Engineer: The target is a putative quinol monooxygenase from Hyphomicrobiales: MSTVSPADGQAFVVIAQFQVKPGSLDAFLDAARDDAMHSLVDEPGCRQFDIIRPAGMDDTVIFYEVYDRREDFDAHLETPHLARFRKAFPALILEERPVLFSVRHYPLQRRMHT

The starting nanobody, numbered sequentially along its chain, is: QVQLQESGGGLVQAGGSLRLSCAASGNTYAIYDVGWYRQAPGKEREFVAAIYLFGSTKYADSVKGRFTISRDNAKNTVYLQMNSLKPEDTAVYYCASLSNDYWGQGTQVTVSS

Modelled complex:
Amino acid sequence: MSTVSPADGQAFVVIAQFQVKPGSLDAFLDAARDDAMHSLVDEPGCRQFDIIRPAGMDDTVIFYEVYDRREDFDAHLETPHLARFRKAFPALILEERPVLFSVRHYPLQRRMHT
Amino acid sequence: QVQLQESGGGLVQAGGSLRLSCAASGNTYAIYDVGWYRQAPGKEREFVAAIYLFGSTKYADSVKGRFTISRDNAKNTVYLQMNSLKPEDTAVYYCASLSNDYWGQGTQVTVSS
Repeated sequence: MSTVSPADGQAFVVIAQFQVKPGSLDAFLDAARDDAMHSLVDEPGCRQFDIIRPAGMDDTVIFYEVYDRREDFDAHLETPHLARFRKAFPALILEERPVLFSVRHYPLQRRMHT
Repeated sequence: QVQLQESGGGLVQAGGSLRLSCAASGNTYAIYDVGWYRQAPGKEREFVAAIYLFGSTKYADSVKGRFTISRDNAKNTVYLQMNSLKPEDTAVYYCASLSNDYWGQGTQVTVSS
């Protein structure tokens, strides 16, 4: 068994999937957007946070999240915006699927600058 | 190398309680999506409970209201609190990382009448 460890320049990727309760999609997307927007604005290590609705899967939502490093995802877990999402979402979903921890093989990320 | 190790099994009278632990060694992230499964002699392994990265939980109908899954990230450990145990809960209990398909070695739970 192996643990995913990004090579130098590869971003760390988190893929999450939820099945949302019928009638709760708008509320779920509002909560998810709050988490995504604050992640992009307040977390220097969050490069991308996509909220994806797969075609043909009406109440399925996928998060595609990209961080500079694994430690930046660890920091995300401690944020107030994720805490707000964690409070809001359990009443809105039928299922949370196991997360896929991944590396972005391509493209490589650019170095961070101050 | 990541390993999961169950503990806390044993012999308990019906109506009693046990708390199982699933500790991950090596990789602190192995406990983010953890499921508990059990297998009684002569039966197929069955799902018991799961806890996911964002904190939602799922339970088999046979254990709802009696079992509670929880996670302590600082200790890199997932717990299964088992209350109101019945003889039908007798099995080997396994924890598994659902993201990476790691399995523990199992811990025996025996509930006597």

Analyst: All structures and binding effects here are model predictions, so experiments might show something different.

Engineer: Is binding lost with Ser56→Ala in the binder's CDR2?

Analyst: No, it's predicted to be preserved. Alanine gives up serine's side-chain hydrogen bond to target Glu96 and its contact with target Phe89, but keeps the backbone hydrogen bond to Glu96. The hydroxyl seems dispensable. The starting design remains our reference, the best so far.

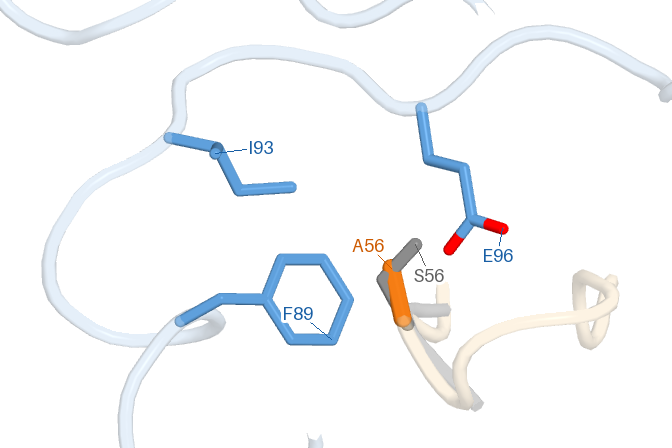
Ser56→Ala, with the old side chain gray, the new one orange, and target Phe89, Ile93 and Glu96 blue. Only one of the repeated predictions is pictured each time, with dashes for its possible hydrogen bonds; the text follows the consensus of the predictions, so the two can differ.

Engineer: Say whether Asp33→Phe in CDR1 hurts or helps.

Analyst: It hurts predicted binding badly. Aspartate sits near the like charge of target Glu96, but it also rests against the target's Pro98 and hydrogen-bonds to its Val99 backbone. The mutant cannot be placed reliably, so blaming a lost bond or added bulk is only an inference.

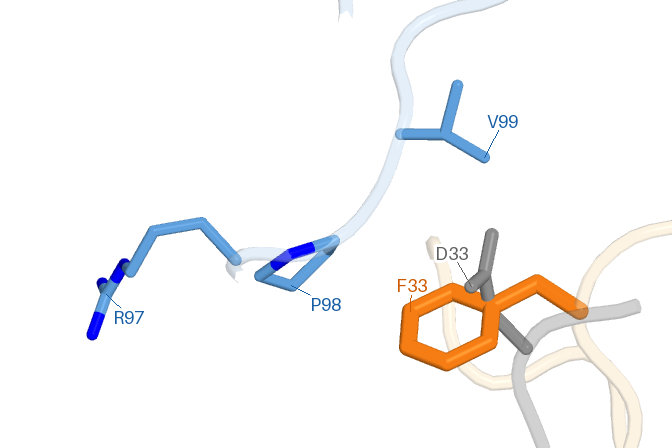
Asp33→Phe, with target Arg97, Pro98 and Val99.

Engineer: How does binding shift, if at all, with Leu53→Phe in CDR2?

Analyst: It shifts upward in the prediction, and this becomes the reference. Leucine touches target Phe73 and Val99; phenylalanine also reaches Leu77, Arg86 and Phe101. The larger ring probably fills this mostly hydrophobic patch better.

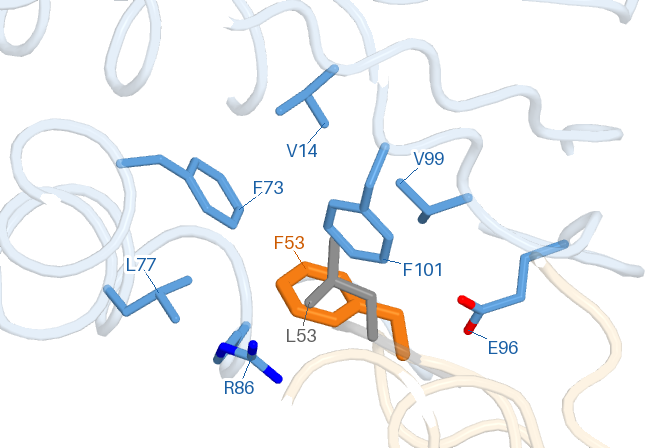
Leu53→Phe, with target Phe73, Leu77, Arg86, Val99 and Phe101.

Engineer: Is binding lost with Tyr52→Gln next door?

Analyst: Yes, predicted binding declines sharply. Tyrosine lies against target Glu96, Arg97 and Pro98. No dependable arrangement emerges with glutamine, which may lack the broad, flat surface this stretch needs.

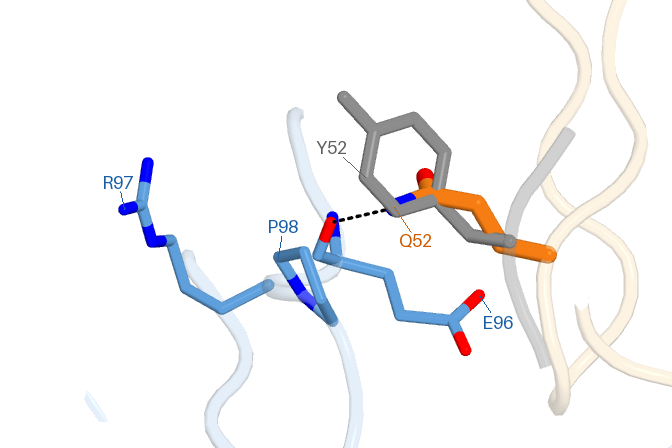
Tyr52→Gln, with target Glu96, Arg97 and Pro98.

Engineer: Does Phe53→Trp hurt or help?

Analyst: It's predicted to hurt greatly. Phenylalanine is already surrounded by target residues including Phe73, Leu77 and Phe101. Tryptophan may be too large for that space, though its placement is too uncertain to tell.

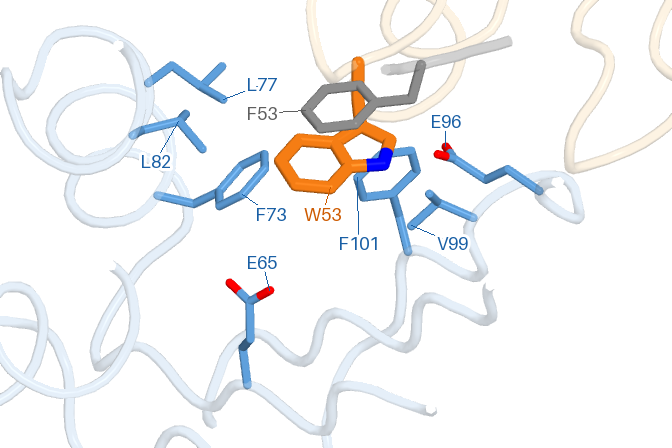
Phe53→Trp, with target Phe73, Leu77, Val99 and Phe101.

Engineer: Can you tell me how binding shifts with Tyr29→Glu in CDR1?

Analyst: Modelled binding hardly shifts, so the reference keeps tyrosine. Its ring contacts target Phe12, Arg70, Phe73 and Phe101, and the residue hydrogen-bonds to Arg70 and Asp74. Glutamate retains only the Arg70 and Phe101 contacts, but a new salt bridge to Arg70 may compensate.

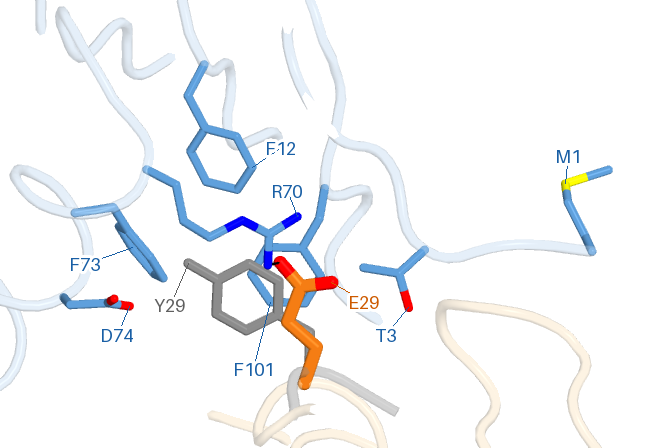
Tyr29→Glu, with target Phe12, Arg70, Phe73, Asp74 and Phe101.

Engineer: Is binding lost with Asn27→Asp in the same loop?

Analyst: No, a gain is predicted, and Asp27 joins Phe53 in the reference. Asparagine only grazes target Arg70, whereas the similarly sized, negative aspartate forms a salt bridge with it. That apparently outweighs the loss of binder Tyr29's hydrogen bond to the same arginine.

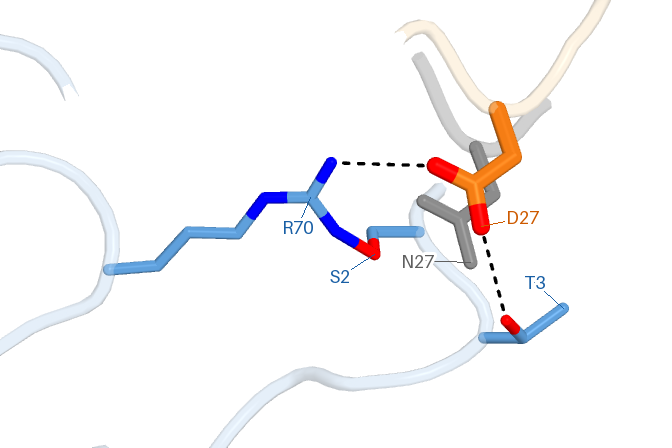
Asn27→Asp, with target Ser2, Thr3 and Arg70.

Engineer: Say whether Phe54→Tyr in CDR2 hurts or helps.

Analyst: Neither, by prediction, so phenylalanine stays. It nestles against target Phe18, Phe85, Phe89 and Glu96. Tyrosine adds target Ala16, Phe63 and Leu82, plus a hydrogen bond to Glu65. The cost of burying a hydroxyl, or contacts lost by binder Phe53 and Ser56, may cancel those gains.

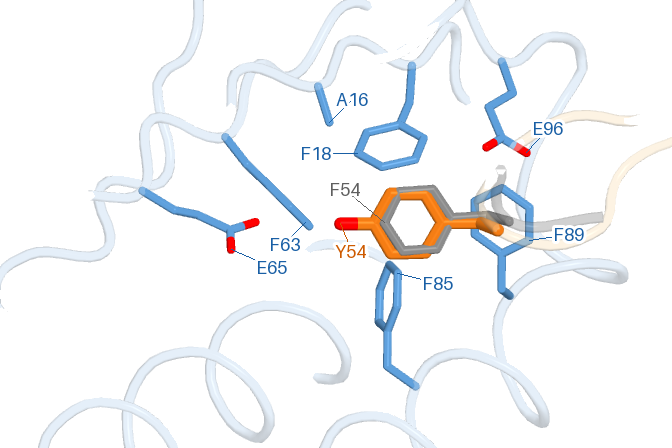
Phe54→Tyr, with target Phe18, Phe63, Glu65, Phe85 and Phe89.

Engineer: How does binding shift, if at all, with Phe53→Leu?

Analyst: It's predicted to shift downward. Leucine keeps the backbone hydrogen bonds to target Arg86 and Glu96, but its packing shrinks to Val99 alone. This reversal supports the idea that the ring's reach matters.

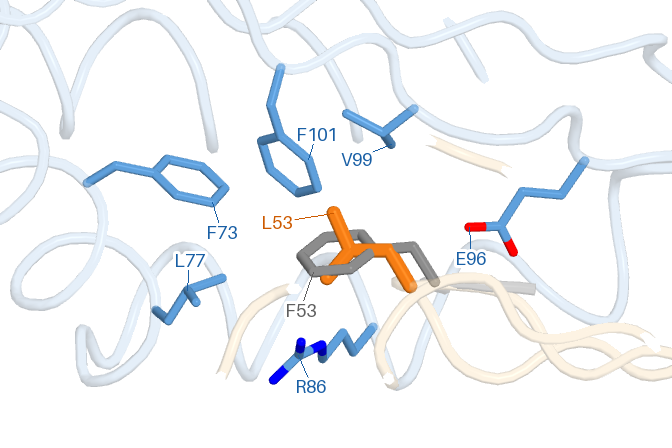
Phe53→Leu, with target Phe73, Leu77, Val99 and Phe101.

Engineer: Is binding lost with Phe54→Leu?

Analyst: Yes, computed binding falls steeply. Leucine touches the same target residues, so its own contacts don't explain the drop. However, binder Ser56 loses its packing and backbone bond with target Glu96, and binder Phe53 no longer leans on target Arg86. The ring may help seat the whole loop.

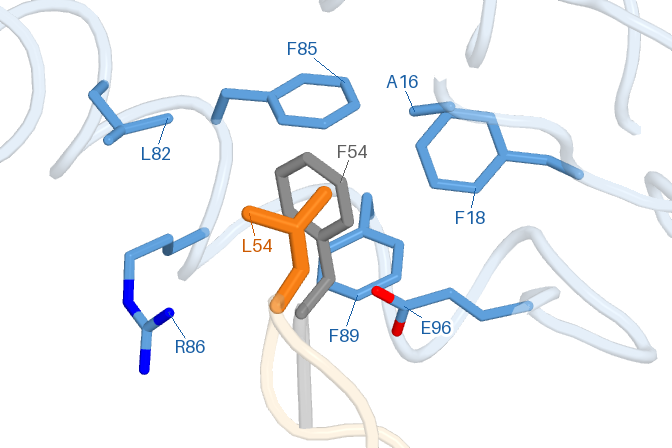
Phe54→Leu, with target Phe18, Phe85, Phe89 and Glu96.

Engineer: Does Ser56→Leu hurt or help?

Analyst: It hurts modelled binding. Leucine lies against target Glu95 and Glu96 but loses both the side-chain and backbone hydrogen bonds to Glu96. Since alanine is tolerated, the likelier cost is the backbone bond, perhaps displaced by the added bulk.

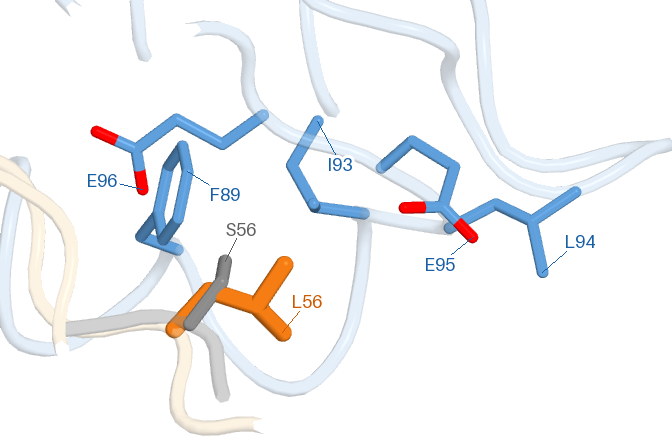
Ser56→Leu, with target Phe89, Glu95 and Glu96.

Engineer: What shift, if any, comes with Phe53→Gln?

Analyst: A large downward one in predicted binding. The mutant has no trustworthy bound structure to inspect, but a polar amide is plausibly a poor substitute for a ring among target Phe73, Leu77, Val99 and Phe101.

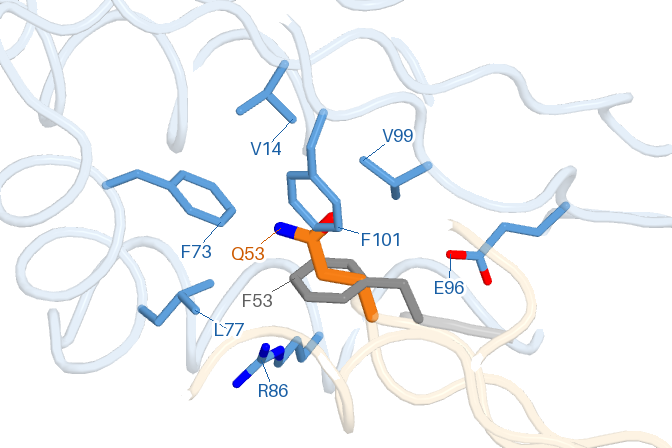
Phe53→Gln, with target Phe73, Leu77, Val99 and Phe101.

Engineer: Is binding lost with Tyr29→Phe?

Analyst: Yes, it's expected to decline. The ring still meets target Phe12, Arg70 and Phe101, but the hydrogen bond to Asp74 and the contact with Phe73 disappear. Together with the glutamate trial, this suggests the position benefits from a polar link to the target.

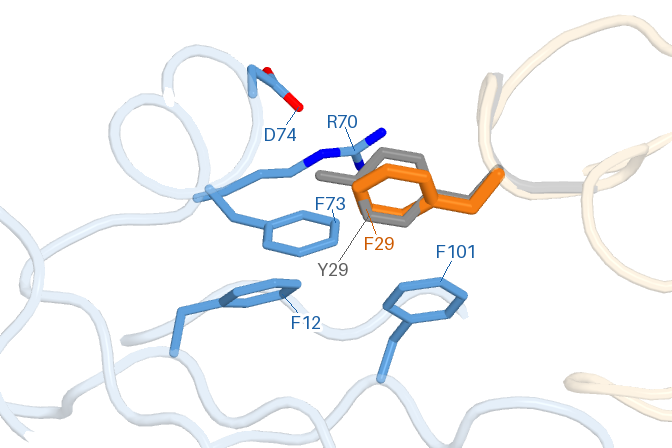
Tyr29→Phe, with target Phe12, Arg70, Phe73, Asp74 and Phe101.

Engineer: Say whether Asn100→Met in CDR3 hurts or helps.

Analyst: It helps in the prediction, and Met100 enters the reference. Neither residue makes a lasting contact with the target, and binder Phe53 stops packing against target Arg86. The contacts don't explain this gain.

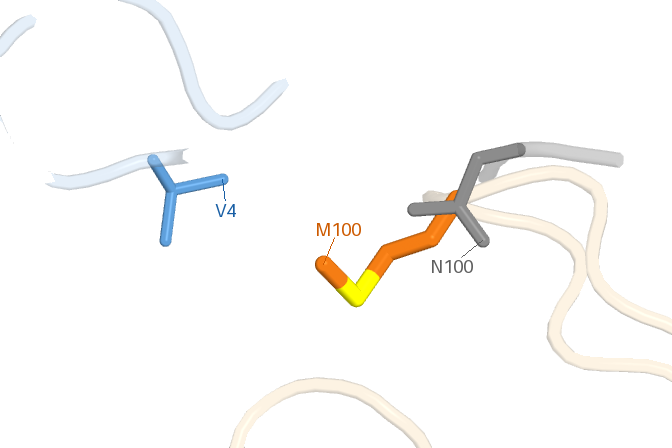
Asn100→Met, with target Val4.

Engineer: How does binding shift, if at all, with Ser56→Ala on this reference?

Analyst: There's essentially no predicted shift, and serine stays. Alanine loses the side-chain hydrogen bond to target Glu96, keeps the backbone one and picks up target Phe89. Again, a small residue that preserves the backbone bond seems sufficient.

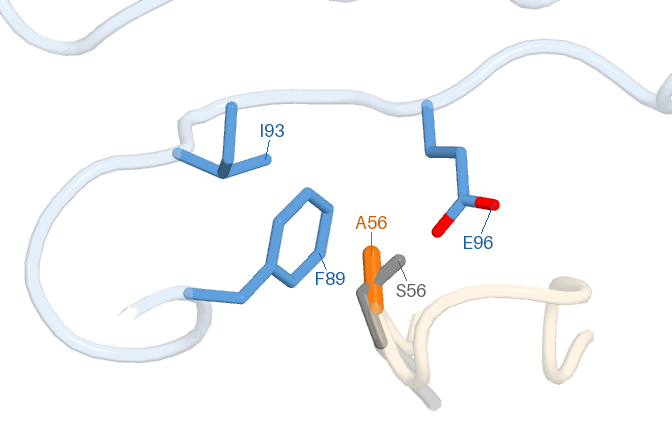
Ser56→Ala, with target Phe89, Ile93 and Glu96.

Engineer: Is binding lost with Phe54→Trp?

Analyst: Yes, modelled binding declines. Tryptophan keeps the backbone bond to target Glu96 and reaches Leu82 and Arg86, but loses Phe89. With tyrosine tolerated and leucine much worse, this pocket appears to suit a single aromatic ring.

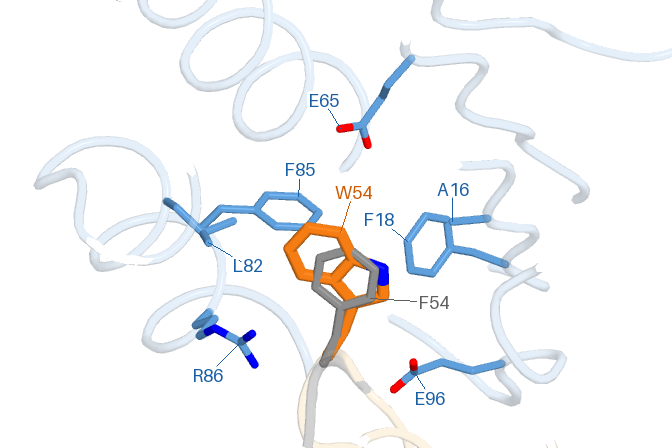
Phe54→Trp, with target Phe18, Leu82, Phe85, Arg86 and Glu96.

Engineer: Does Tyr32→Phe in CDR1 hurt or help?

Analyst: Neither, as computed, so the reference is unchanged. Both rings rest against target Leu77 and Phe101, suggesting that this hydroxyl, unlike that of binder Tyr29, adds little.

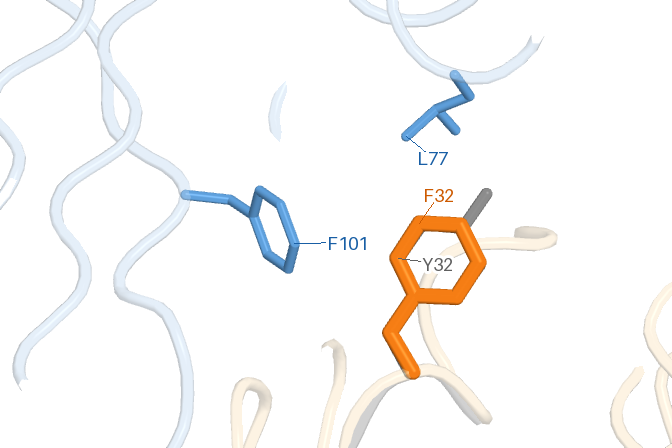
Tyr32→Phe, with target Leu77 and Phe101.

Engineer: Can you tell me how binding shifts with Phe53→Trp, now that the binder carries Asp27 and Met100?

Analyst: It shifts far downward in the prediction. Tryptophan still touches target Phe73, Leu77 and Val99, but loses Phe101 and the backbone bond to Glu96. The double ring probably cannot settle where phenylalanine does.

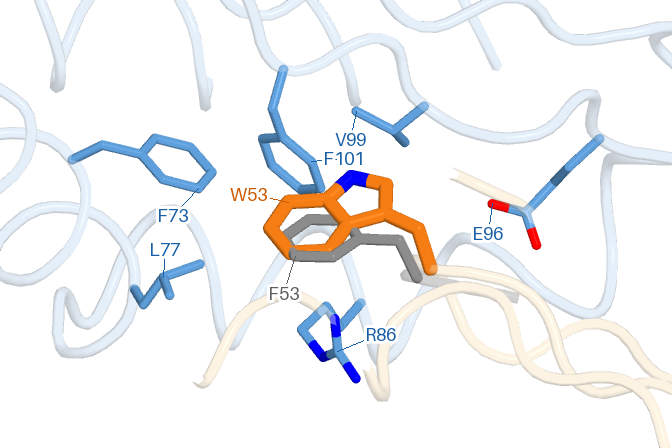
Phe53→Trp, with target Phe73, Leu77, Glu96, Val99 and Phe101.

Engineer: Is binding lost with Tyr32→Val?

Analyst: Yes, predicted binding declines. Valine keeps the contact with target Phe101 but loses Leu77. It is probably too short to span both, as either aromatic residue can.

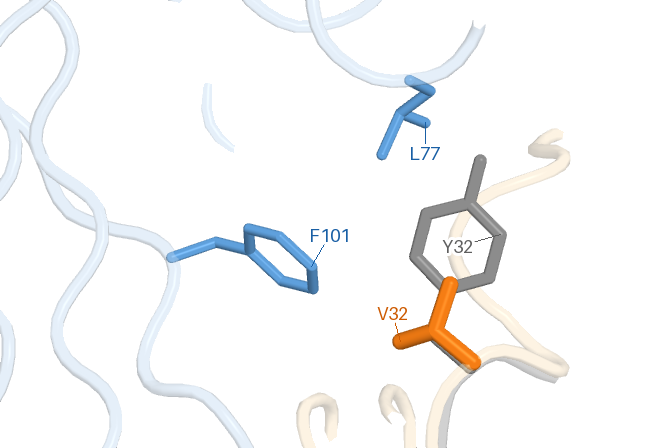
Tyr32→Val, with target Leu77 and Phe101.

Engineer: Which design comes out best overall?

Analyst: The one carrying the mutations Asn27→Asp, Leu53→Phe and Asn100→Met. It is predicted to bind far better than the start, with moderate confidence in the modelled interface. Its sequence is: QVQLQESGGGLVQAGGSLRLSCAASGDTYAIYDVGWYRQAPGKEREFVAAIYFFGSTKYADSVKGRFTISRDNAKNTVYLQMNSLKPEDTAVYYCASLSMDYWGQGTQVTVSS

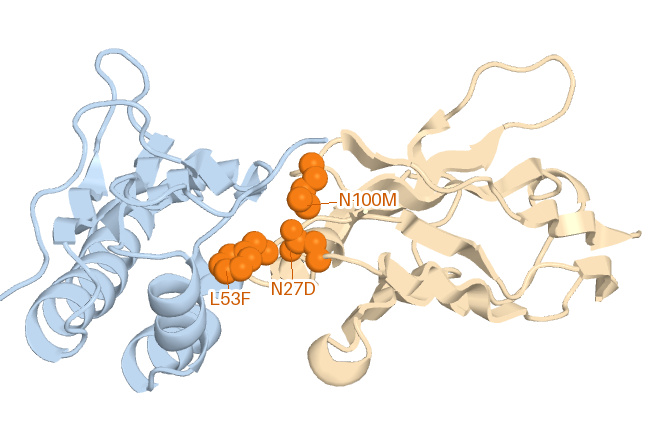
The final complex, with the target pale blue, the binder pale orange and side chains that differ from the start as orange spheres.

Engineer: What does this target want from a binder?

Analyst: The predictions favor an aromatic CDR2. Binder Phe53 fits against target Phe73, Leu77, Val99 and Phe101, while phenylalanine or tyrosine at binder position 54 meets target Phe18, Phe85 and Phe89. Binder Tyr52 covers target Glu96 through Pro98, and a small residue at binder position 56 preserves a backbone bond to Glu96.

In CDR1, they favor aspartate at 27 to pair with target Arg70, a side chain at 29 that bonds to target Asp74 or Arg70, an aromatic ring at 32, and keeping Asp33. Methionine is favored at 100 in CDR3, for unclear reasons.

On the binder, they argue against tryptophan or leucine at 53 or 54, glutamine at 52 or 53, phenylalanine at 29 or 33, valine at 32, and leucine at 56. Matching each pocket's shape while keeping the backbone hydrogen bonds appears to matter more than adding bulk.